A methionine on a helix, among mostly nonpolar neighbours, is the landmark of this site on the hemerythrin HHE cation-binding protein from Acidiferrobacter. The binder is a nanobody. Every structure and binding outcome here comes from computation, not experiment.

Target sequence: MSSFLAAQHRELDQLMEDADNACGTPQGAAAFARFREAMEHHLEIEERVLFPEFAQRTGPGGPLVVMRQEHDAIRGLLASGQDGQGAACRALFDTMTVLVSQHHLKEENVLYPMSDTLLADCAEGLLAAMREATVVHE

Starting nanobody: EVQLVESGGGLVQPGGSLTLSCAASGFFFEFFAMAWYRQAPGKKRELVAGVSTDGGTDYMDSVKGRFTISRDNAKNSVYLQMNSLRAEDTAVYYCAAEFSLDESPFYWGQGTLVTVSS

Backbone model:
């Protein structure tokens, strides 16, 4: 599971960099839309497939409270920058890069390794569900 | 279920010592920074000491040199050695778990009372 989700993070990192570089250009809106759609879909996969099973093992609180708060913050930034324009666009990506990078590090260093161990008994089923959700969206 | 259970609180005279223990269960202890917080009556909860996953420690200024935090990953336990106790150290002490020492905790214990009084 961790390898699959970390690979999605690498794809999101590239889309984020592309959107940041396209700020203030004719391609900015399209680059931002590609990044927003991929990020929202990735967050939905985690919230619908991973997080419910993780919560079943660890209870209703813990690191998922932080993950959900950071997902909400990421969505807030995505909503505020929908036009992909100018200096506001660059300021947005300055904040987005820090938030997303720190969020991904917490997941890759902590949440995903915990999930690989805690959810080993259902890992194949969860991975199949995540792959299907990715394919259907694209 | 995740549980953090503190022990070792009690009544002690000024200048005395106590060791607080926190036993963790239901999660992978070695993945988290662990910390001790305290809350005195009528005060905000404050960080006392923390220990990162790699063993790095941090202390509030007023306890440096008097308190020592340590962790034992094999026992899923974190400890606070409290020496040269003062009346101002009187508080409920909480064990907590967090992603890193710069983050807010997401697991808390029930607390253990430390009273420093003549």
């Amino acid at each position: 599971m961790s390898s699959f989700l970390a690979a999605q993070h690498r794809e999101l990192d590239q889309l984020m960099e592309d959107a940041d570089n396209a700020c203030g250009t004719p391609q900015g809106a399209a680059a931002f839309a590609r990044f927003r759609e991929a990020m929202e879909h990735h967050l939905e996969i985690e919230e619908r497939v991973l997080f419910p099973e993780f919560a079943q093992r660890t209870g209703p609180g813990g690191p998922l409270v932080v993950m959900r708060q950071e997902h909400d913050a990421i969505r807030g930034l995505l909503a505020s920058g929908q036009d992909g324009q100018g200096a506001a666009c660059r300021a947005l990506f300055d904040t987005m890069t820090v938030l997303v990078s720190q969020h991904h590090l917490k997941e890759e260093n902590v949440l995903y390794p915990m999930s690989d161990t805690l959810l080993a008994d259902c890992a194949e089923g969860l991975l199949a569900a995540m792959r299907e959700a990715t394919v259907v969206h694209e | 279920e995740v549980q953090l259970v503190e022990s070792g609180g009690g009544l002690v005279q000024p200048g005395g010592s106590l060791t607080l223990s926190c036993a963790a269960s239901g999660f992978f202890f070695e993945f988290f920074a662990m910390a001790w917080y305290r809350q005195a009556p009528g005060k905000k909860r404050e960080l006392v000491a923390g220990v990162s996953t790699d063993g790095g420690t941090d202390y509030m200024d007023s306890v440096k040199g008097r308190f020592t935090i340590s962790r034992d990953n094999a026992k899923n336990s974190v400890y606070l050695q409290m020496n040269s106790l003062r009346a101002e150290d009187t508080a409920v002490y909480y064990c907590a778990a967090e992603f890193s020492l710069d983050e807010s905790p997401f697991y808390w214990g029930q607390g253990t009372l430390v009273t420093v009084s003549s």

Numbering is sequential, not by antibody convention. Initially, the binder's Phe28, Phe31 and Phe32 in CDR1 gather around that methionine, target Met114, while Phe99, Phe106 and Tyr107 in CDR3 cover target Pro63. Each mutant is compared with the template, the best design so far.

## Positions 103 and 106

Put simply, swapping glutamate 103 to aspartate and phenylalanine 106 to tyrosine is predicted to loosen binding. The template's Glu103 forms a salt bridge with target Lys106, and its Phe106 rests on target Gly62 and Pro63. The mutant cannot be placed reliably, and neither swap can be blamed alone.

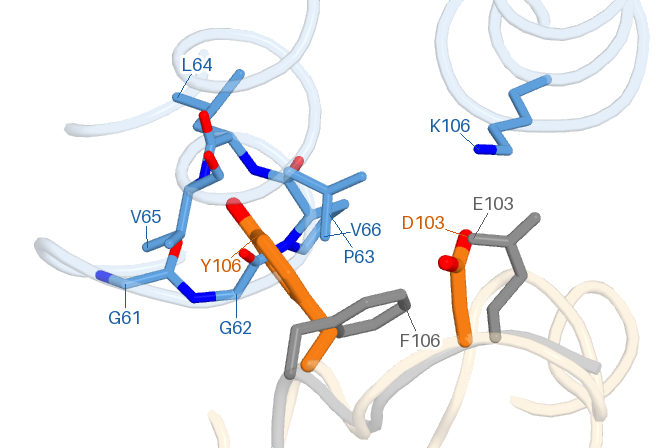
Glutamate 103 to aspartate and phenylalanine 106 to tyrosine on the template's pose, with old side chains gray, new ones orange and target residues, including Pro63 and Lys106, blue. Here and below, any dashes link polar atoms that lie close in one sampled model; the discussion ignores those that don't recur across predictions.

## Positions 31 and 106

The model says swapping phenylalanine 31 to tyrosine and phenylalanine 106 to methionine weakens the interface. The template's Phe31 lies against target Pro113 and Met114. Both swaps alter nonpolar contacts, but the mutant's uncertain pose leaves the cause open.

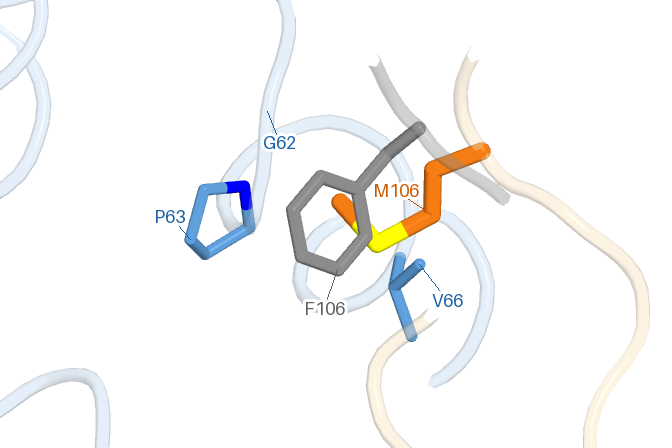
Phenylalanine 106 to methionine, beside target Gly62, Pro63 and Val66.

## Position 107

Tyrosine 107 to arginine gives a predicted affinity loss. No dependable pose emerges. A flexible, charged chain may be a poor substitute for a ring lying on target Gly62 and Pro63.

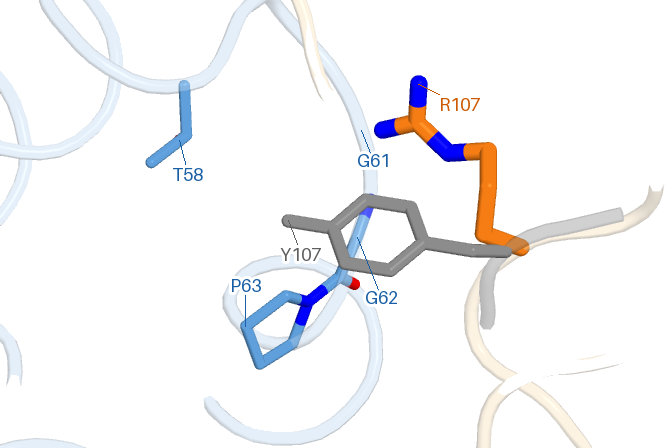
Tyrosine 107 to arginine, overlaid on the template's pose near target Gly62 and Pro63.

## Position 106

Phenylalanine 106 to histidine is expected to make the binder stick less tightly. Its placement becomes uncertain, perhaps because a smaller, polar ring is less suited to covering target Gly62 and Pro63.

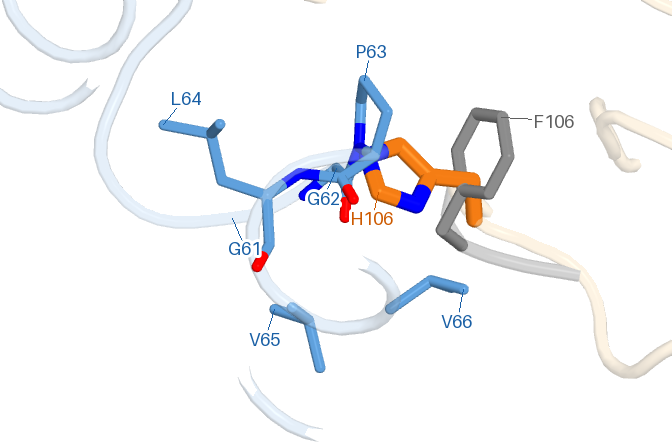
Phenylalanine 106 to histidine, overlaid on the template's pose along target Gly61 through Val66.

## Position 99

In the model, phenylalanine 99 to tyrosine weakens the interface. The binder's Phe99 nestles among target Pro63, Val66, Met67, Lys106 and Val110. The mutant has no trustworthy pose, but burying a hydroxyl in such greasy surroundings is plausibly costly.

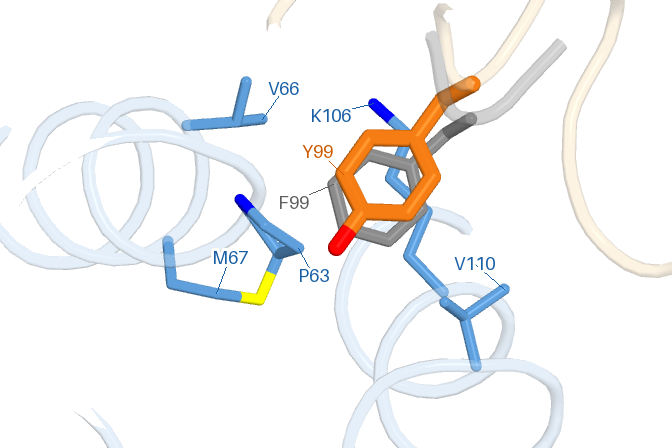
Phenylalanine 99 to tyrosine, among target Pro63, Val66, Met67, Lys106 and Val110.

## Position 106

Phenylalanine 106 to asparagine lowers predicted affinity. The binder finds no clear placement, and a short amide probably cannot replace the ring's broad contact with target Gly62 and Pro63.

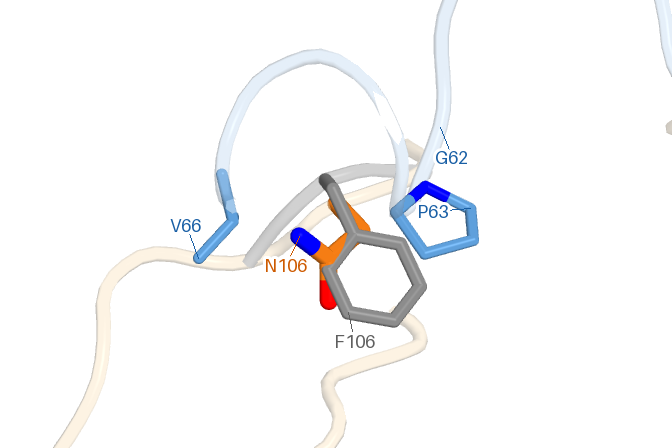
Phenylalanine 106 to asparagine, overlaid on the template's pose near target Gly62, Pro63 and Val66.

## Position 106

Simply put, phenylalanine 106 to leucine loosens the modelled grip. Again the pose is unresolved. Since leucine is also nonpolar, target Gly62 and Pro63 seem to favor phenylalanine's flat shape as well as its greasiness.

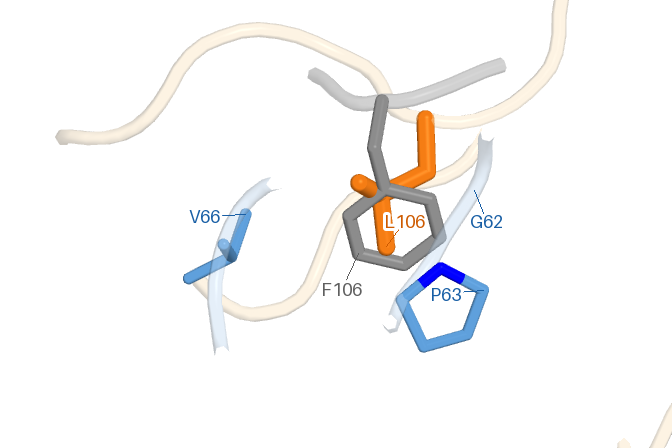
Phenylalanine 106 to leucine, beside target Gly62, Pro63 and Val66.

## Positions 28 and 32

The model says swapping phenylalanine 28 to asparagine and phenylalanine 32 to valine greatly strengthens the interface. The pose shifts. Where the binder's Phe28 covered target Met114, Thr117 and Leu118, its framework Val2 now sits. The new Asn28 hydrogen-bonds to target Asn109 through both backbone and side chain.

The binder's Val32 only grazes target Val110, whereas Phe32 pressed against Val110 and Met114. Its Phe31 leaves target Pro113, and its Tyr107 leaves target Gly62 and Pro63. Directional hydrogen bonds may help fix the new pose, though the swaps' contributions cannot be separated here. This mutant becomes the template.

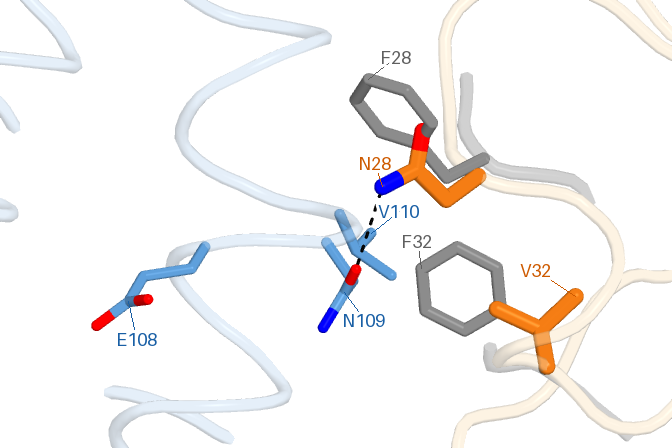
Phenylalanine 28 to asparagine and phenylalanine 32 to valine near target Asn109 and Val110, with the earlier binder overlaid on the new pose.

## Position 28

Asparagine 28 to leucine brings a large predicted affinity loss. The pose becomes unreliable. Leucine is similar in size but cannot make the side-chain hydrogen bond to target Asn109, suggesting that this bond matters.

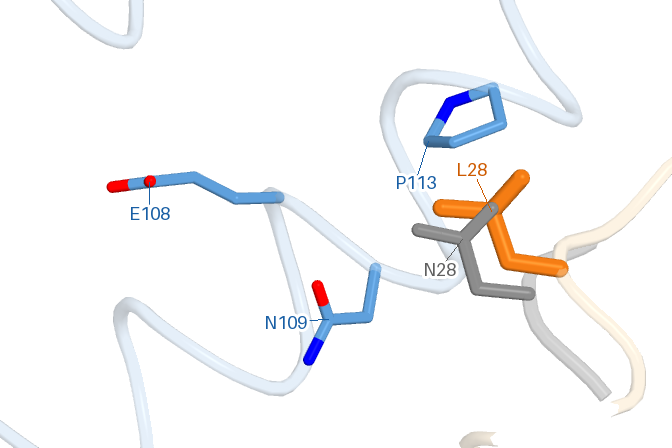
Asparagine 28 to leucine, beside target Glu108, Asn109 and Pro113.

## Position 30

Glutamate 30 to glycine is predicted to make the binder stick more tightly. Neither residue touches the target consistently, but the neighbouring Phe31 gains contact with target Val110. Glycine may let CDR1 settle more comfortably. The swap joins the template.

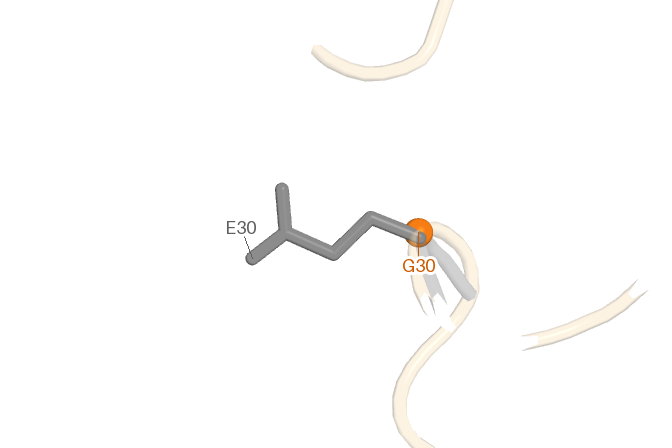
Glutamate 30 to glycine, with no target residue close enough to draw.

## Position 107

According to the model, tyrosine 107 to leucine strengthens the interface. In this pose the tyrosine leans on target Met114, while leucine makes no lasting contact, so the contacts do not explain the gain. The swap is carried forward.

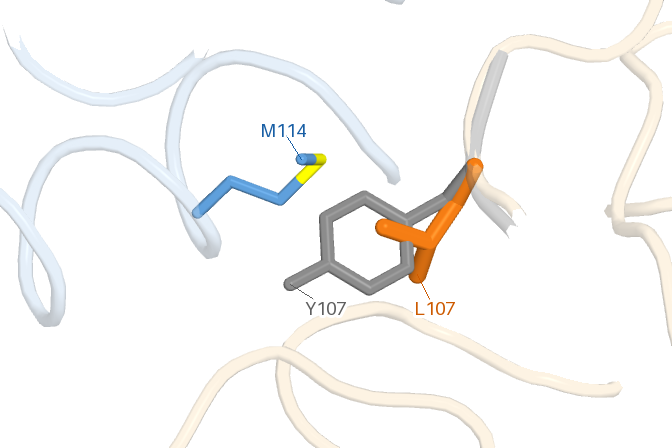
Tyrosine 107 to leucine, near target Met114.

## Position 99

Phenylalanine 99 to glutamine sharply lowers predicted affinity. Glutamine still reaches target Lys106 but gives up Pro63, Val66, Met67 and Val110, and the binder's Phe27 also loses target Val110. As with tyrosine, polarity seems unwelcome here.

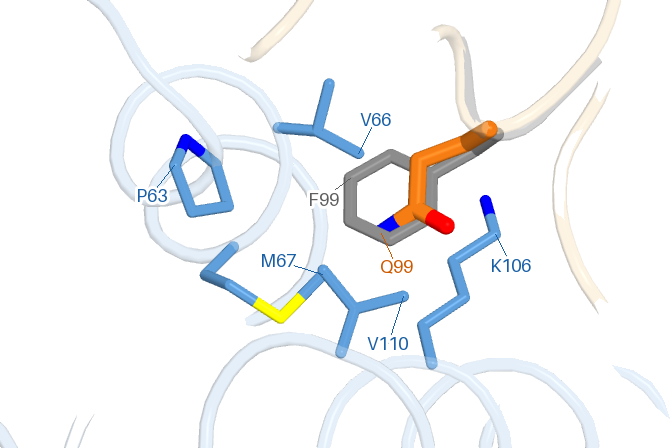
Phenylalanine 99 to glutamine, among target Pro63, Val66, Met67, Lys106 and Val110.

## Position 106

On this template, phenylalanine 106 to histidine is expected to make the binder stick far less tightly. The phenylalanine now spans target Gly62, Pro63, Val110 and Met114. Histidine loses the methionine and puts polar atoms against the rest, a likely penalty despite new contact between binder Glu103 and target Val66.

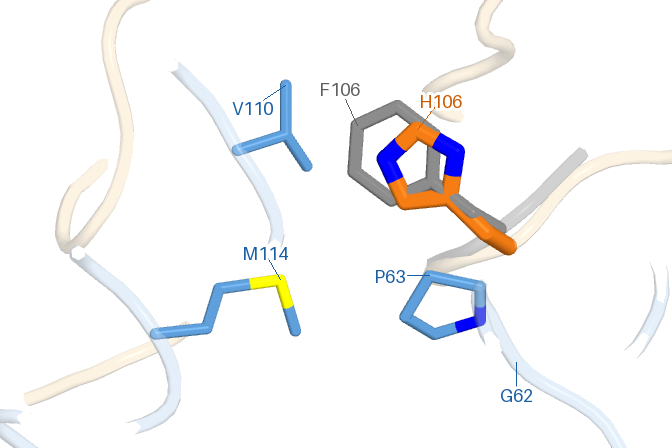
Phenylalanine 106 to histidine, beside target Gly62, Pro63, Val110 and Met114.

## Position 31

The model says phenylalanine 31 to threonine leaves the interface about as strong. The ring lies across target Leu105, Lys106, Asn109 and Val110, while threonine meets only Asn109, so broad coverage here appears dispensable. The template keeps phenylalanine.

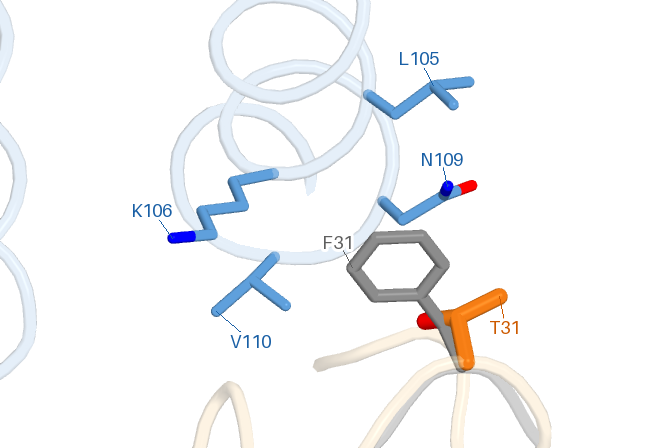
Phenylalanine 31 to threonine, beside target Leu105, Lys106, Asn109 and Val110.

## Positions 28 and 106

Asparagine 28 to tyrosine with phenylalanine 106 to isoleucine gives a predicted affinity loss. Tyrosine keeps the backbone hydrogen bond to target Asn109 and reaches Pro113, but lacks the side-chain bond. Isoleucine loses target Val110 and Met114, although binder Phe27 picks up the latter. Either swap could be responsible.

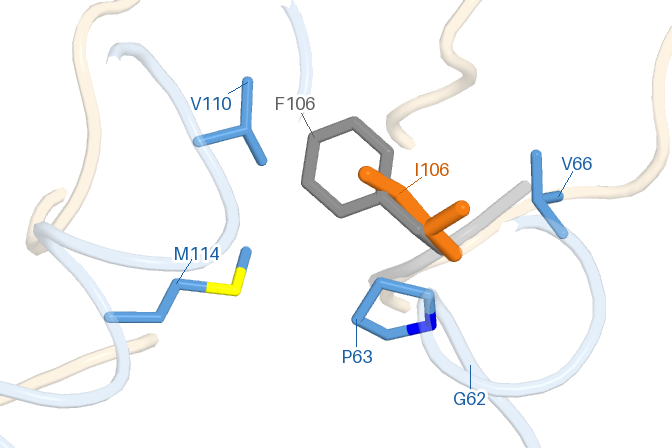
Phenylalanine 106 to isoleucine, near target Gly62, Pro63, Val110 and Met114.

## Position 31

Put simply, phenylalanine 31 to isoleucine loosens predicted binding. Like threonine, isoleucine touches only target Asn109. Here, however, binder Gly26 also loses its backbone hydrogen bond to target Met114, which may explain the difference, even though binder Glu103 gains contact with target Val66.

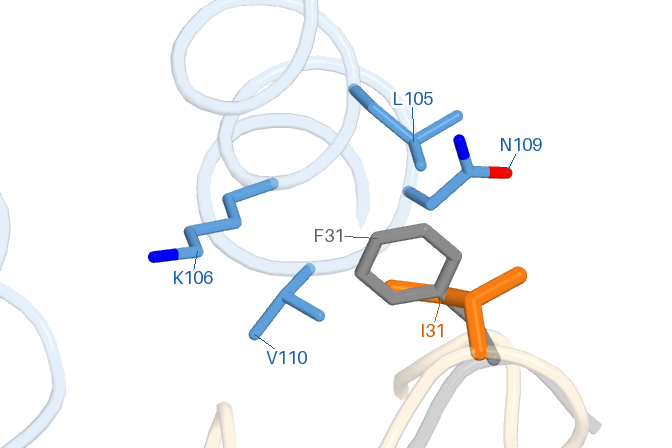
Phenylalanine 31 to isoleucine, beside target Leu105, Lys106, Asn109 and Val110.

## Position 103

In the model, glutamate 103 to glycine leaves interface strength about unchanged. Glycine gives up the salt bridge to target Lys106 but also removes a negative charge near target Glu70, so the effects may cancel. The template keeps glutamate.

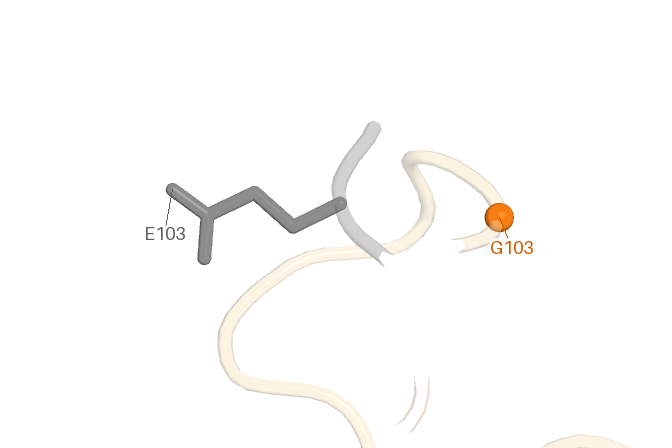
Glutamate 103 to glycine, with the template overlaid on the mutant's pose and no target residue close enough to draw.

## Position 28

Asparagine 28 to threonine gives roughly equal predicted affinity. Threonine preserves the hydrogen bonding to target Asn109 and adds a bond to that residue's backbone, supporting the idea that a short polar side chain fits here. The template keeps asparagine.

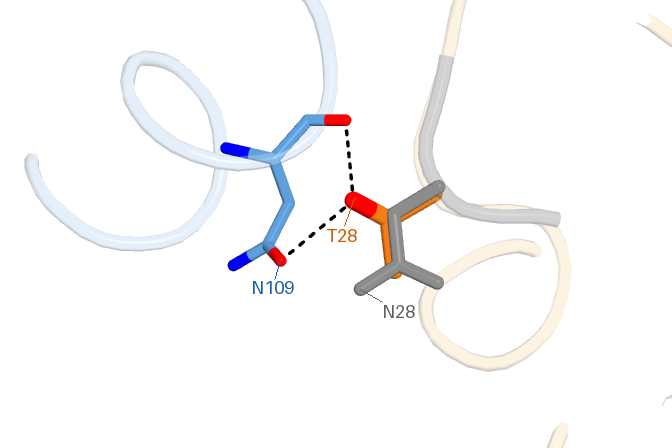
Asparagine 28 to threonine, beside target Asn109.

## What the target wants

The best design overall carries phenylalanine 28 to asparagine, glutamate 30 to glycine, phenylalanine 32 to valine and tyrosine 107 to leucine. Its interface is confidently modelled, and its predicted binding is far better than the start's.

Final nanobody: EVQLVESGGGLVQPGGSLTLSCAASGFNFGFVAMAWYRQAPGKKRELVAGVSTDGGTDYMDSVKGRFTISRDNAKNSVYLQMNSLRAEDTAVYYCAAEFSLDESPFLWGQGTLVTVSS

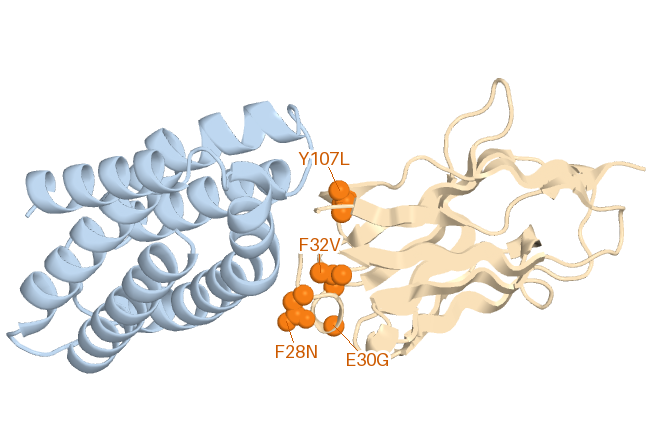
The final complex, with the target pale blue, the binder pale orange and side chains that differ from the start as orange spheres.

The predictions favor phenylalanine at binder positions 99 and 106, covering the target's nonpolar surface around Pro63 and Val110. At binder position 28 they favor a short hydrogen-bonding side chain, asparagine or threonine, facing target Asn109. In support, binder Val2 and Gly26 engage target Met114, and binder Phe27 rests on target Val110.

Elsewhere on the binder, they prefer glycine to glutamate at 30 and, in this pose, leucine to tyrosine at 107. Position 31 accepts phenylalanine or threonine, and the salt bridge from 103 appears optional. The choices to avoid are polar or smaller replacements at 99 and 106, isoleucine at 31, and a greasy side chain at 28.